# Mutations in a minibinder against a Variovorax magnesium transporter

The binder covered a mostly helical surface of a magnesium transporter from Variovorax, where a patch of small and aromatic side chains lay among acidic ones. All structures and binding effects described here were computed, and none was measured.

Target sequence, possibly a single domain of the protein: MKPPVAPEPLNPSQIELVLELLALRQLAPQETAAKFDRLTQVGVFSEAQQEAIEILFALDEDEIPDALFDFADDDARNLVRDALPHEARLSFVTR

Starting minibinder, 87 residues: SSEAQARRRAEVFLEYARIRVEREPGVRLTMEIRRIYPVRDERGRDVRVVEITVTFRFPDRPPEVAEYVVALRAFREFRRLLIERLQ

Co-folded model of the target and the binder:
Amino acid sequence: MKPPVAPEPLNPSQIELVLELLALRQLAPQETAAKFDRLTQVGVFSEAQQEAIEILFALDEDEIPDALFDFADDDARNLVRDALPHEARLSFVTR
Amino acid sequence: SSEAQARRRAEVFLEYARIRVEREPGVRLTMEIRRIYPVRDERGRDVRVVEITVTFRFPDRPPEVAEYVVALRAFREFRRLLIERLQ
Repeated sequence: MKPPVAPEPLNPSQIELVLELLALRQLAPQETAAKFDRLTQVGVFSEAQQEAIEILFALDEDEIPDALFDFADDDARNLVRDALPHEARLSFVTR
Repeated sequence: SSEAQARRRAEVFLEYARIRVEREPGVRLTMEIRRIYPVRDERGRDVRVVEITVTFRFPDRPPEVAEYVVALRAFREFRRLLIERLQ
């Protein structure tokens, strides 16, 4: 798999939407796809951000916290840290 | 479970691919996940593989069926293959 393209960092509002999509995916995959499509059509994410989010969604669950943290801008990183399981938070301590 | 999580990821990607492809007129897709299983890659890591049956339905000709074997991380490439087949 190619290394991902370096995307525009996700701001706090964008990160909240990605976290909502990840949570919704556990319950309703079809609804998740439709919501992601609507968000992309109204321009909430740049094309590079859309590709990064698709890569994120392809990762194993244990890989998502680090990738999401890397995609977030500095302002959004506390939201990522607070939203993830406690074990995943420990991986962010040095950042 | 781990397999259930992989199925949900695959279902998101398949539905998103269907939405994107069906935006163009003239084709409808039915997609079925046949099975999902890990395959160990050359570095010892599990890569989730998804076997998919796709039925392409057209207004003016018989439906076409295709079988795909796709690594879960390669679903963006799978979407390109679907689009490419229809052109």

Each design was made from, and compared with, the best design so far, termed the parent. All mutations were in the binder.

## The middle of helix 1

V12A shortened a valine that rested against target R25, P29, T32 and A33. The binder was predicted to hold the target far more loosely than the parent did. No reliable complex emerged, possibly because alanine left this central patch underfilled.

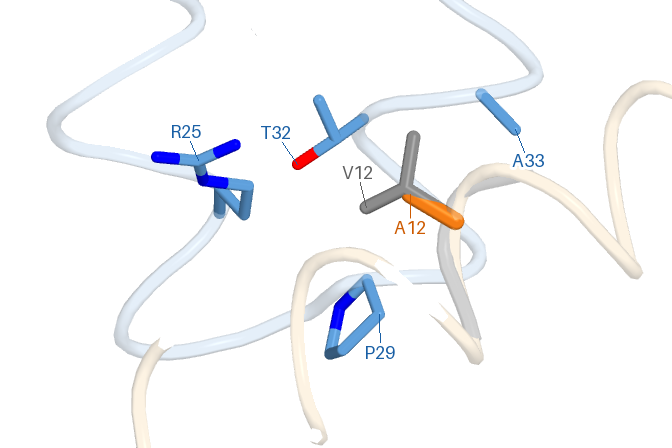
V12A overlaid on the parent's pose, with the old side chain in gray, the new one in orange and target R25, P29, T32 and A33 in blue. These views use one predicted model apiece and draw its polar contacts as dashes; the text goes by what most predictions agree on, which may be fewer bonds.

V12I added a carbon to the same valine, among the same target residues. The calculations pointed to a large loss in affinity, and the binder could not be placed with confidence. With both a smaller and a larger side chain disfavored, the site appeared to require a close steric fit.

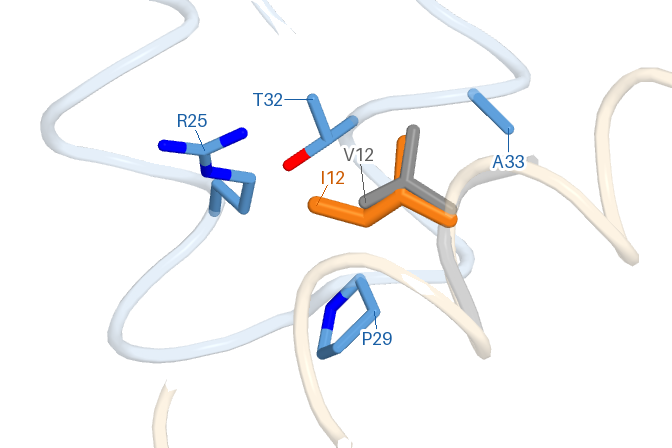
V12I on the parent's pose, beside target R25, P29, T32 and A33.

E15H replaced a glutamate lying against target Q30 and A33. Checked computationally, it looked like a severe downgrade, with no dependable binding mode. A rigid ring may have suited this helical surface less well than the flexible glutamate.

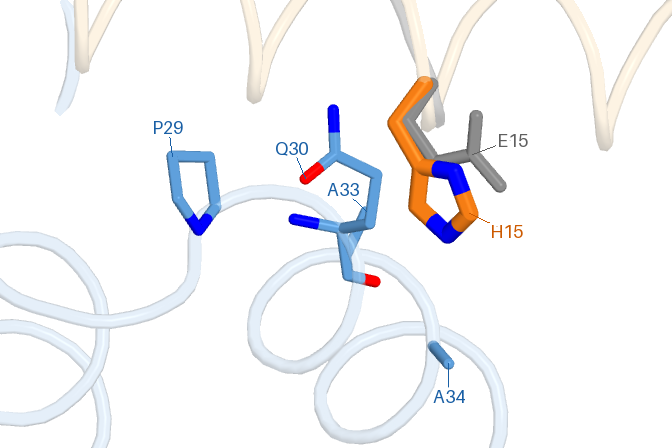
E15H on the parent's pose, near target P29, Q30, A33 and A34.

## Charged contacts of the two helices

R79L removed a helix 2 arginine that formed a salt bridge with target E54. The variant was predicted to associate far less readily than the parent. Its placement was uncertain, plausibly because leucine offered the carboxylate neither charge nor hydrogen bonds.

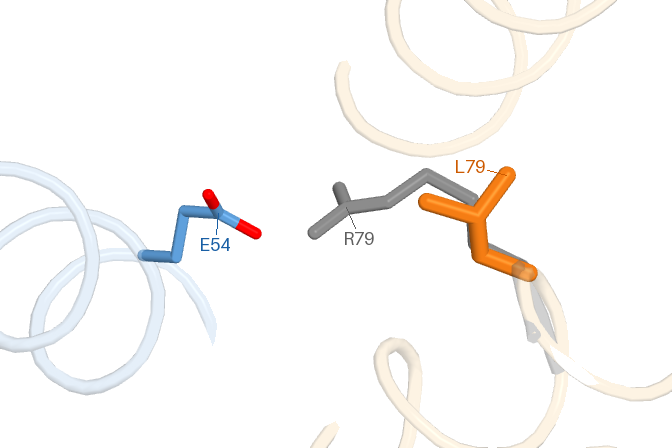
R79L on the parent's pose, with target E54.

R8S/R9F changed adjacent arginines in helix 1. R8 had touched target Q26 and P29 and hydrogen-bonded to the Q26 backbone. R9 had leaned on target R25, paired with D60 and hydrogen-bonded to the backbone of A58 and L59. The modelled hold on the target became much looser, and no clear pose remained. Lost polar contacts were a likely cause, although the effects of the mutations could not be separated.

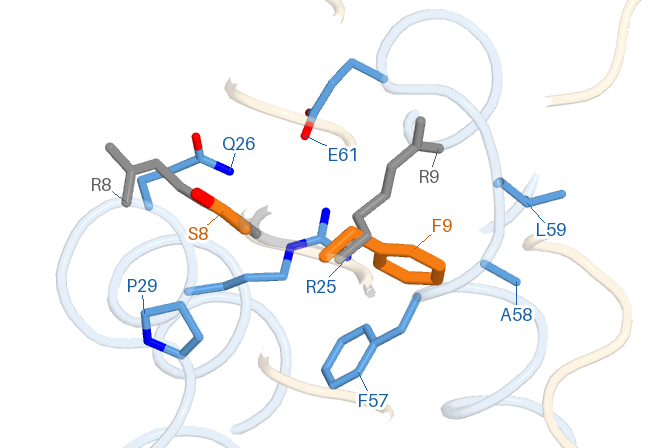
R8S/R9F on the parent's pose, among target R25, Q26, P29, F57, A58, L59 and E61.

R9D/E15Y reversed the charge facing target D60 and enlarged the residue touching target Q30 and A33. A large drop in affinity was predicted, without a trustworthy complex. Aspartate may have been repelled by the acidic loop, tyrosine may have fitted poorly, or both.

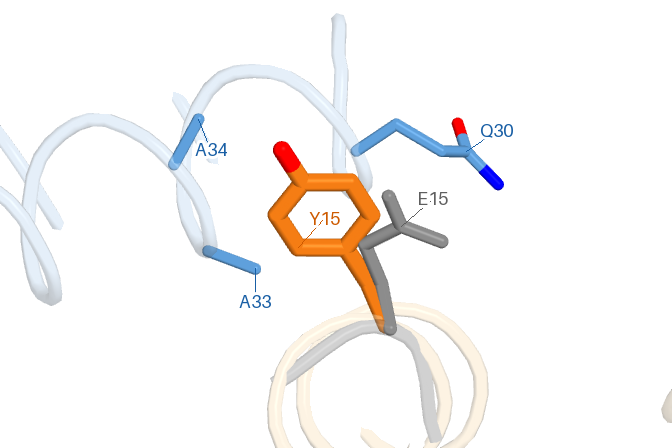
E15Y from R9D/E15Y on the parent's pose, with target Q30, A33 and A34.

## The strands behind the interface

R48M altered a strand 2 arginine that had no persistent contact with the target. In the model, it looked like a downgrade, and the pose became uncertain. Direct contacts did not explain the loss.

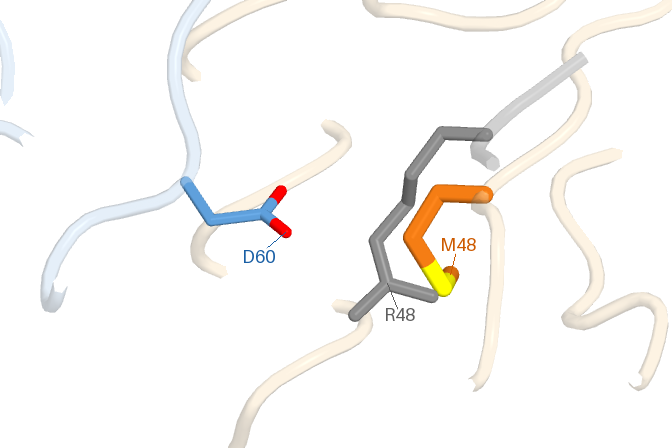
R48M, shown with target D60.

A66D introduced a charge in strand 3, where alanine had likewise made no lasting target contact. This variant was predicted to associate more readily, and it became the parent. D66 also stayed out of steady contact, while binder I19 gained packing against target A34. The benefit was presumably indirect.

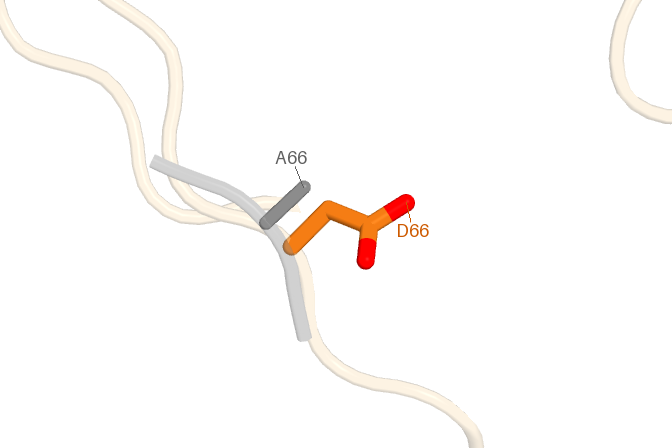
A66D, with no target residue near enough to be drawn.

## Contacts around target F57 to E61

R9N shortened the arginine, which in this parent touched target R25 and L59, hydrogen-bonded to the L59 backbone and paired with D60. The binder was expected to hold on far more loosely than the parent. No reliable pose was found, suggesting that asparagine did not make up for those contacts in this background.

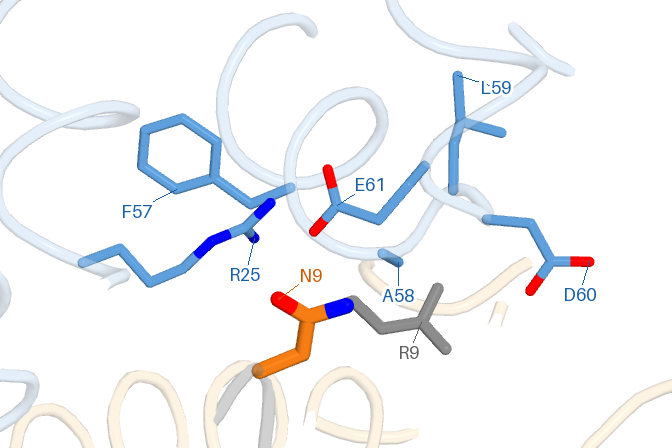
R9N on the parent's pose, with target R25 and F57 to E61.

R9D put an acid in place of the same arginine, the partner of target D60. The prediction read as a large loss in affinity, again without a settled complex. Aspartate cannot donate side-chain hydrogen bonds to backbone carbonyls, and target D60 and E61 probably repelled it.

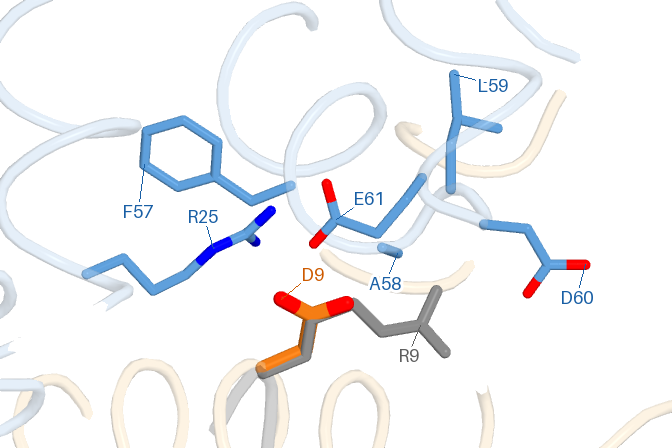
R9D on the parent's pose, with target R25 and F57 to E61.

F13L reduced a helix 1 side chain that lay against target E54, F57 and A58. Computationally it looked like an upgrade, and it was carried forward with A66D. L13 kept the contacts with F57 and A58 but lost that with E54. Binder V12 exchanged target A33 for F57, and binder R9 added packing against target D60 and a salt bridge to E61. The smaller hydrophobic residue may have let the helix settle more favorably.

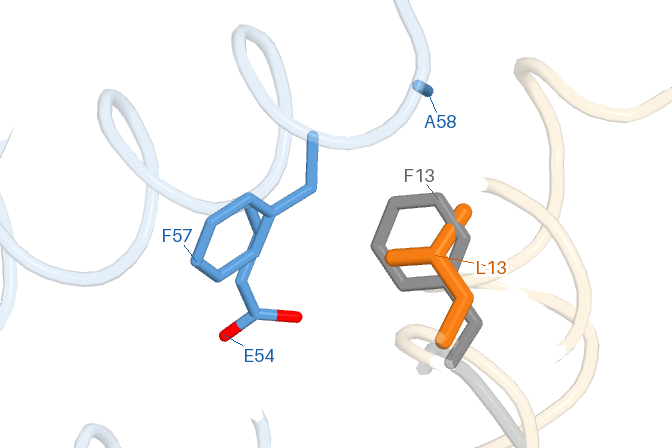
F13L beside target E54, F57 and A58.

L72S placed a small polar residue in a binder loop, where leucine had only grazed target A58. The variant was predicted to associate far less readily than the parent. It adopted a different pose, in which S72 had no consistent target contact. So light a contact hardly explained the loss, and leucine may also have helped to shape the loop.

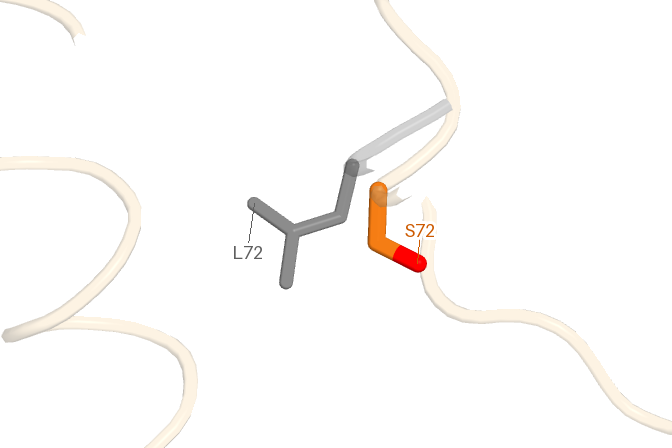
L72S with the parent overlaid on the new pose and no target residue close enough to show.

R9N was next made in the F13L/A66D parent, where the arginine touched target R25, L59 and D60 and formed salt bridges with D60 and E61. The predicted hold was far weaker than the parent's, and the binder could not be placed reliably. F13L had evidently not been enough to accommodate asparagine.

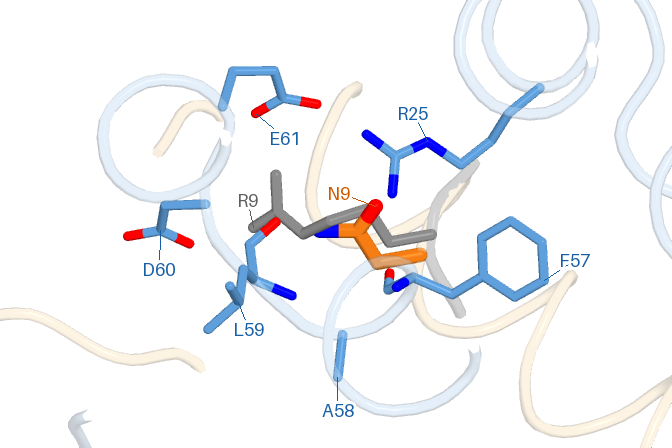
R9N on the F13L/A66D pose, with target R25 and F57 to E61.

## Strand 2 and the binding helices

D46L made a strand 2 position hydrophobic, replacing an aspartate with no regular target contact. The computed result was a loss in affinity. L46 did not engage the target either, and although binder R9 gained a contact with target A58, the contacts offered no explanation for the decline.

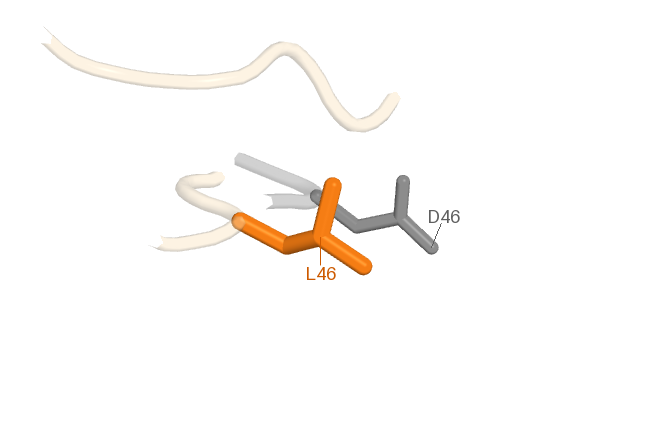
D46L, with no target residue within drawing range.

E11L/R45M replaced a helix 1 glutamate that touched target P29 and a strand 2 arginine without a stable target partner. In the model, the pair looked like a major downgrade. The binder took up another pose, and neither new residue contacted the target consistently. Either mutation could have caused the shift.

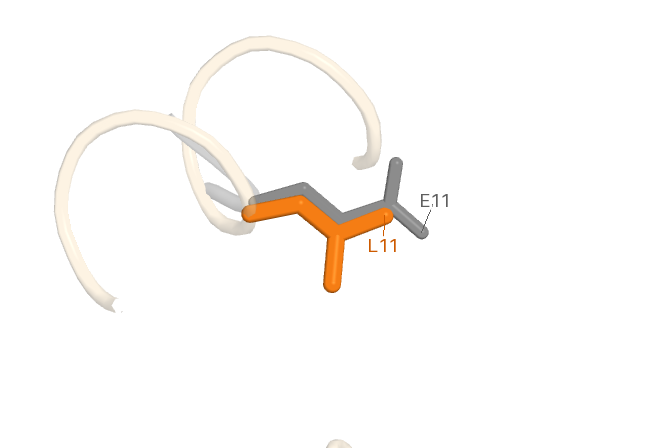
E11L from E11L/R45M, with the parent overlaid on the new pose and no target residue near enough to show.

R9N/I52V replaced the arginine that paired with target D60 and E61 and trimmed a strand 2 isoleucine that had no sustained target contact. The variant was predicted to associate more readily than the parent, and both mutations were kept. N9 hydrogen-bonded to target R25 and to the backbone of F57, A58 and L59, while resting against F57 and A58. Binder Q5 gained a hydrogen bond to target Q26, and binder R76 a salt bridge to target E47.

Because R9N alone had fared far worse in the same parent, I52V made the difference for asparagine. A smaller residue in the strand perhaps let helix 1 shift enough for the short amide to reach the target backbone. I52V was not examined alone, so its value alongside R9 remained unknown.

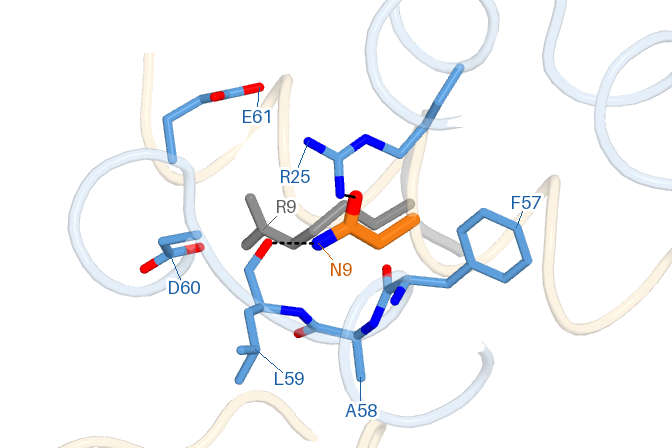
R9N from R9N/I52V, with target R25 and F57 to E61.

R76H changed a helix 2 arginine that formed salt bridges with target E47 and E54 and lay against E51 and E54. The binder was predicted to hold on far more loosely than the parent, with no credible pose. Histidine, shorter and mostly neutral, probably could not span this cluster of glutamates.

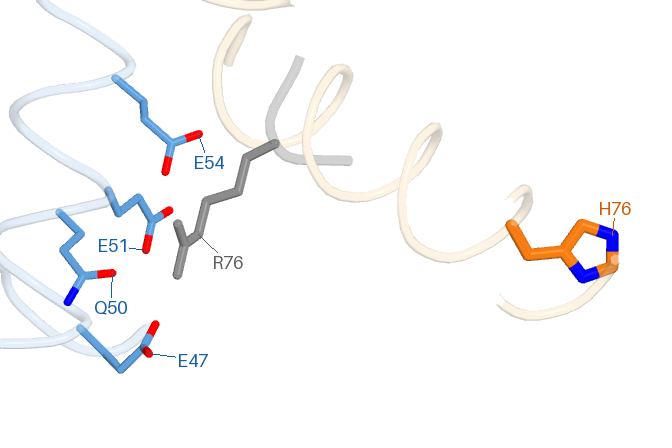
R76H on the parent's pose, near target E47, Q50, E51 and E54.

## The interface as a whole

The best design carried R9N/F13L/I52V/A66D. It had a confidently modelled interface and was predicted to bind far better than the start.

Final sequence: SSEAQARRNAEVLLEYARIRVEREPGVRLTMEIRRIYPVRDERGRDVRVVEVTVTFRFPDRPPEVDEYVVALRAFREFRRLLIERLQ

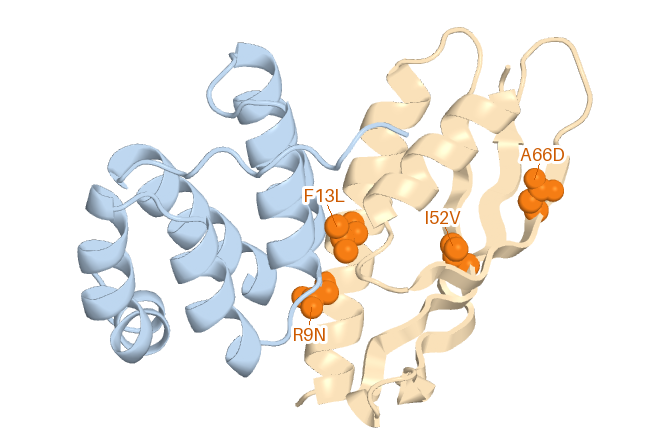
The final complex, with the target in pale blue, the binder in pale orange and the R9N/F13L/I52V/A66D side chains as orange spheres.

The predictions favored closely fitted hydrophobic residues at the center of helix 1: valine at binder position 12, against target R25, P29, T32 and F57, and leucine at 13, against target F57 and A58. They also favored keeping binder E15 by target Q30 and A33, and binder L72 by target A58. Binder Y16, I19 and R23 extended the interface around target D37 but were never varied.

The target's acidic margins appeared to call for positive charge and hydrogen-bond donors. Arginine was preferred at binder positions 76 and 79, both paired with target E54. Position 9, facing target F57 to E61, accepted arginine or, only together with V52, asparagine.

The predictions argued against resizing binder V12, placing an acid at 9 or histidine at 15, shrinking L72 to serine, or removing the arginines at 76 and 79. Strand positions also mattered despite lacking steady target contacts: D66 was favored, whereas every design that traded a charged strand residue for a hydrophobic one was predicted to bind less well.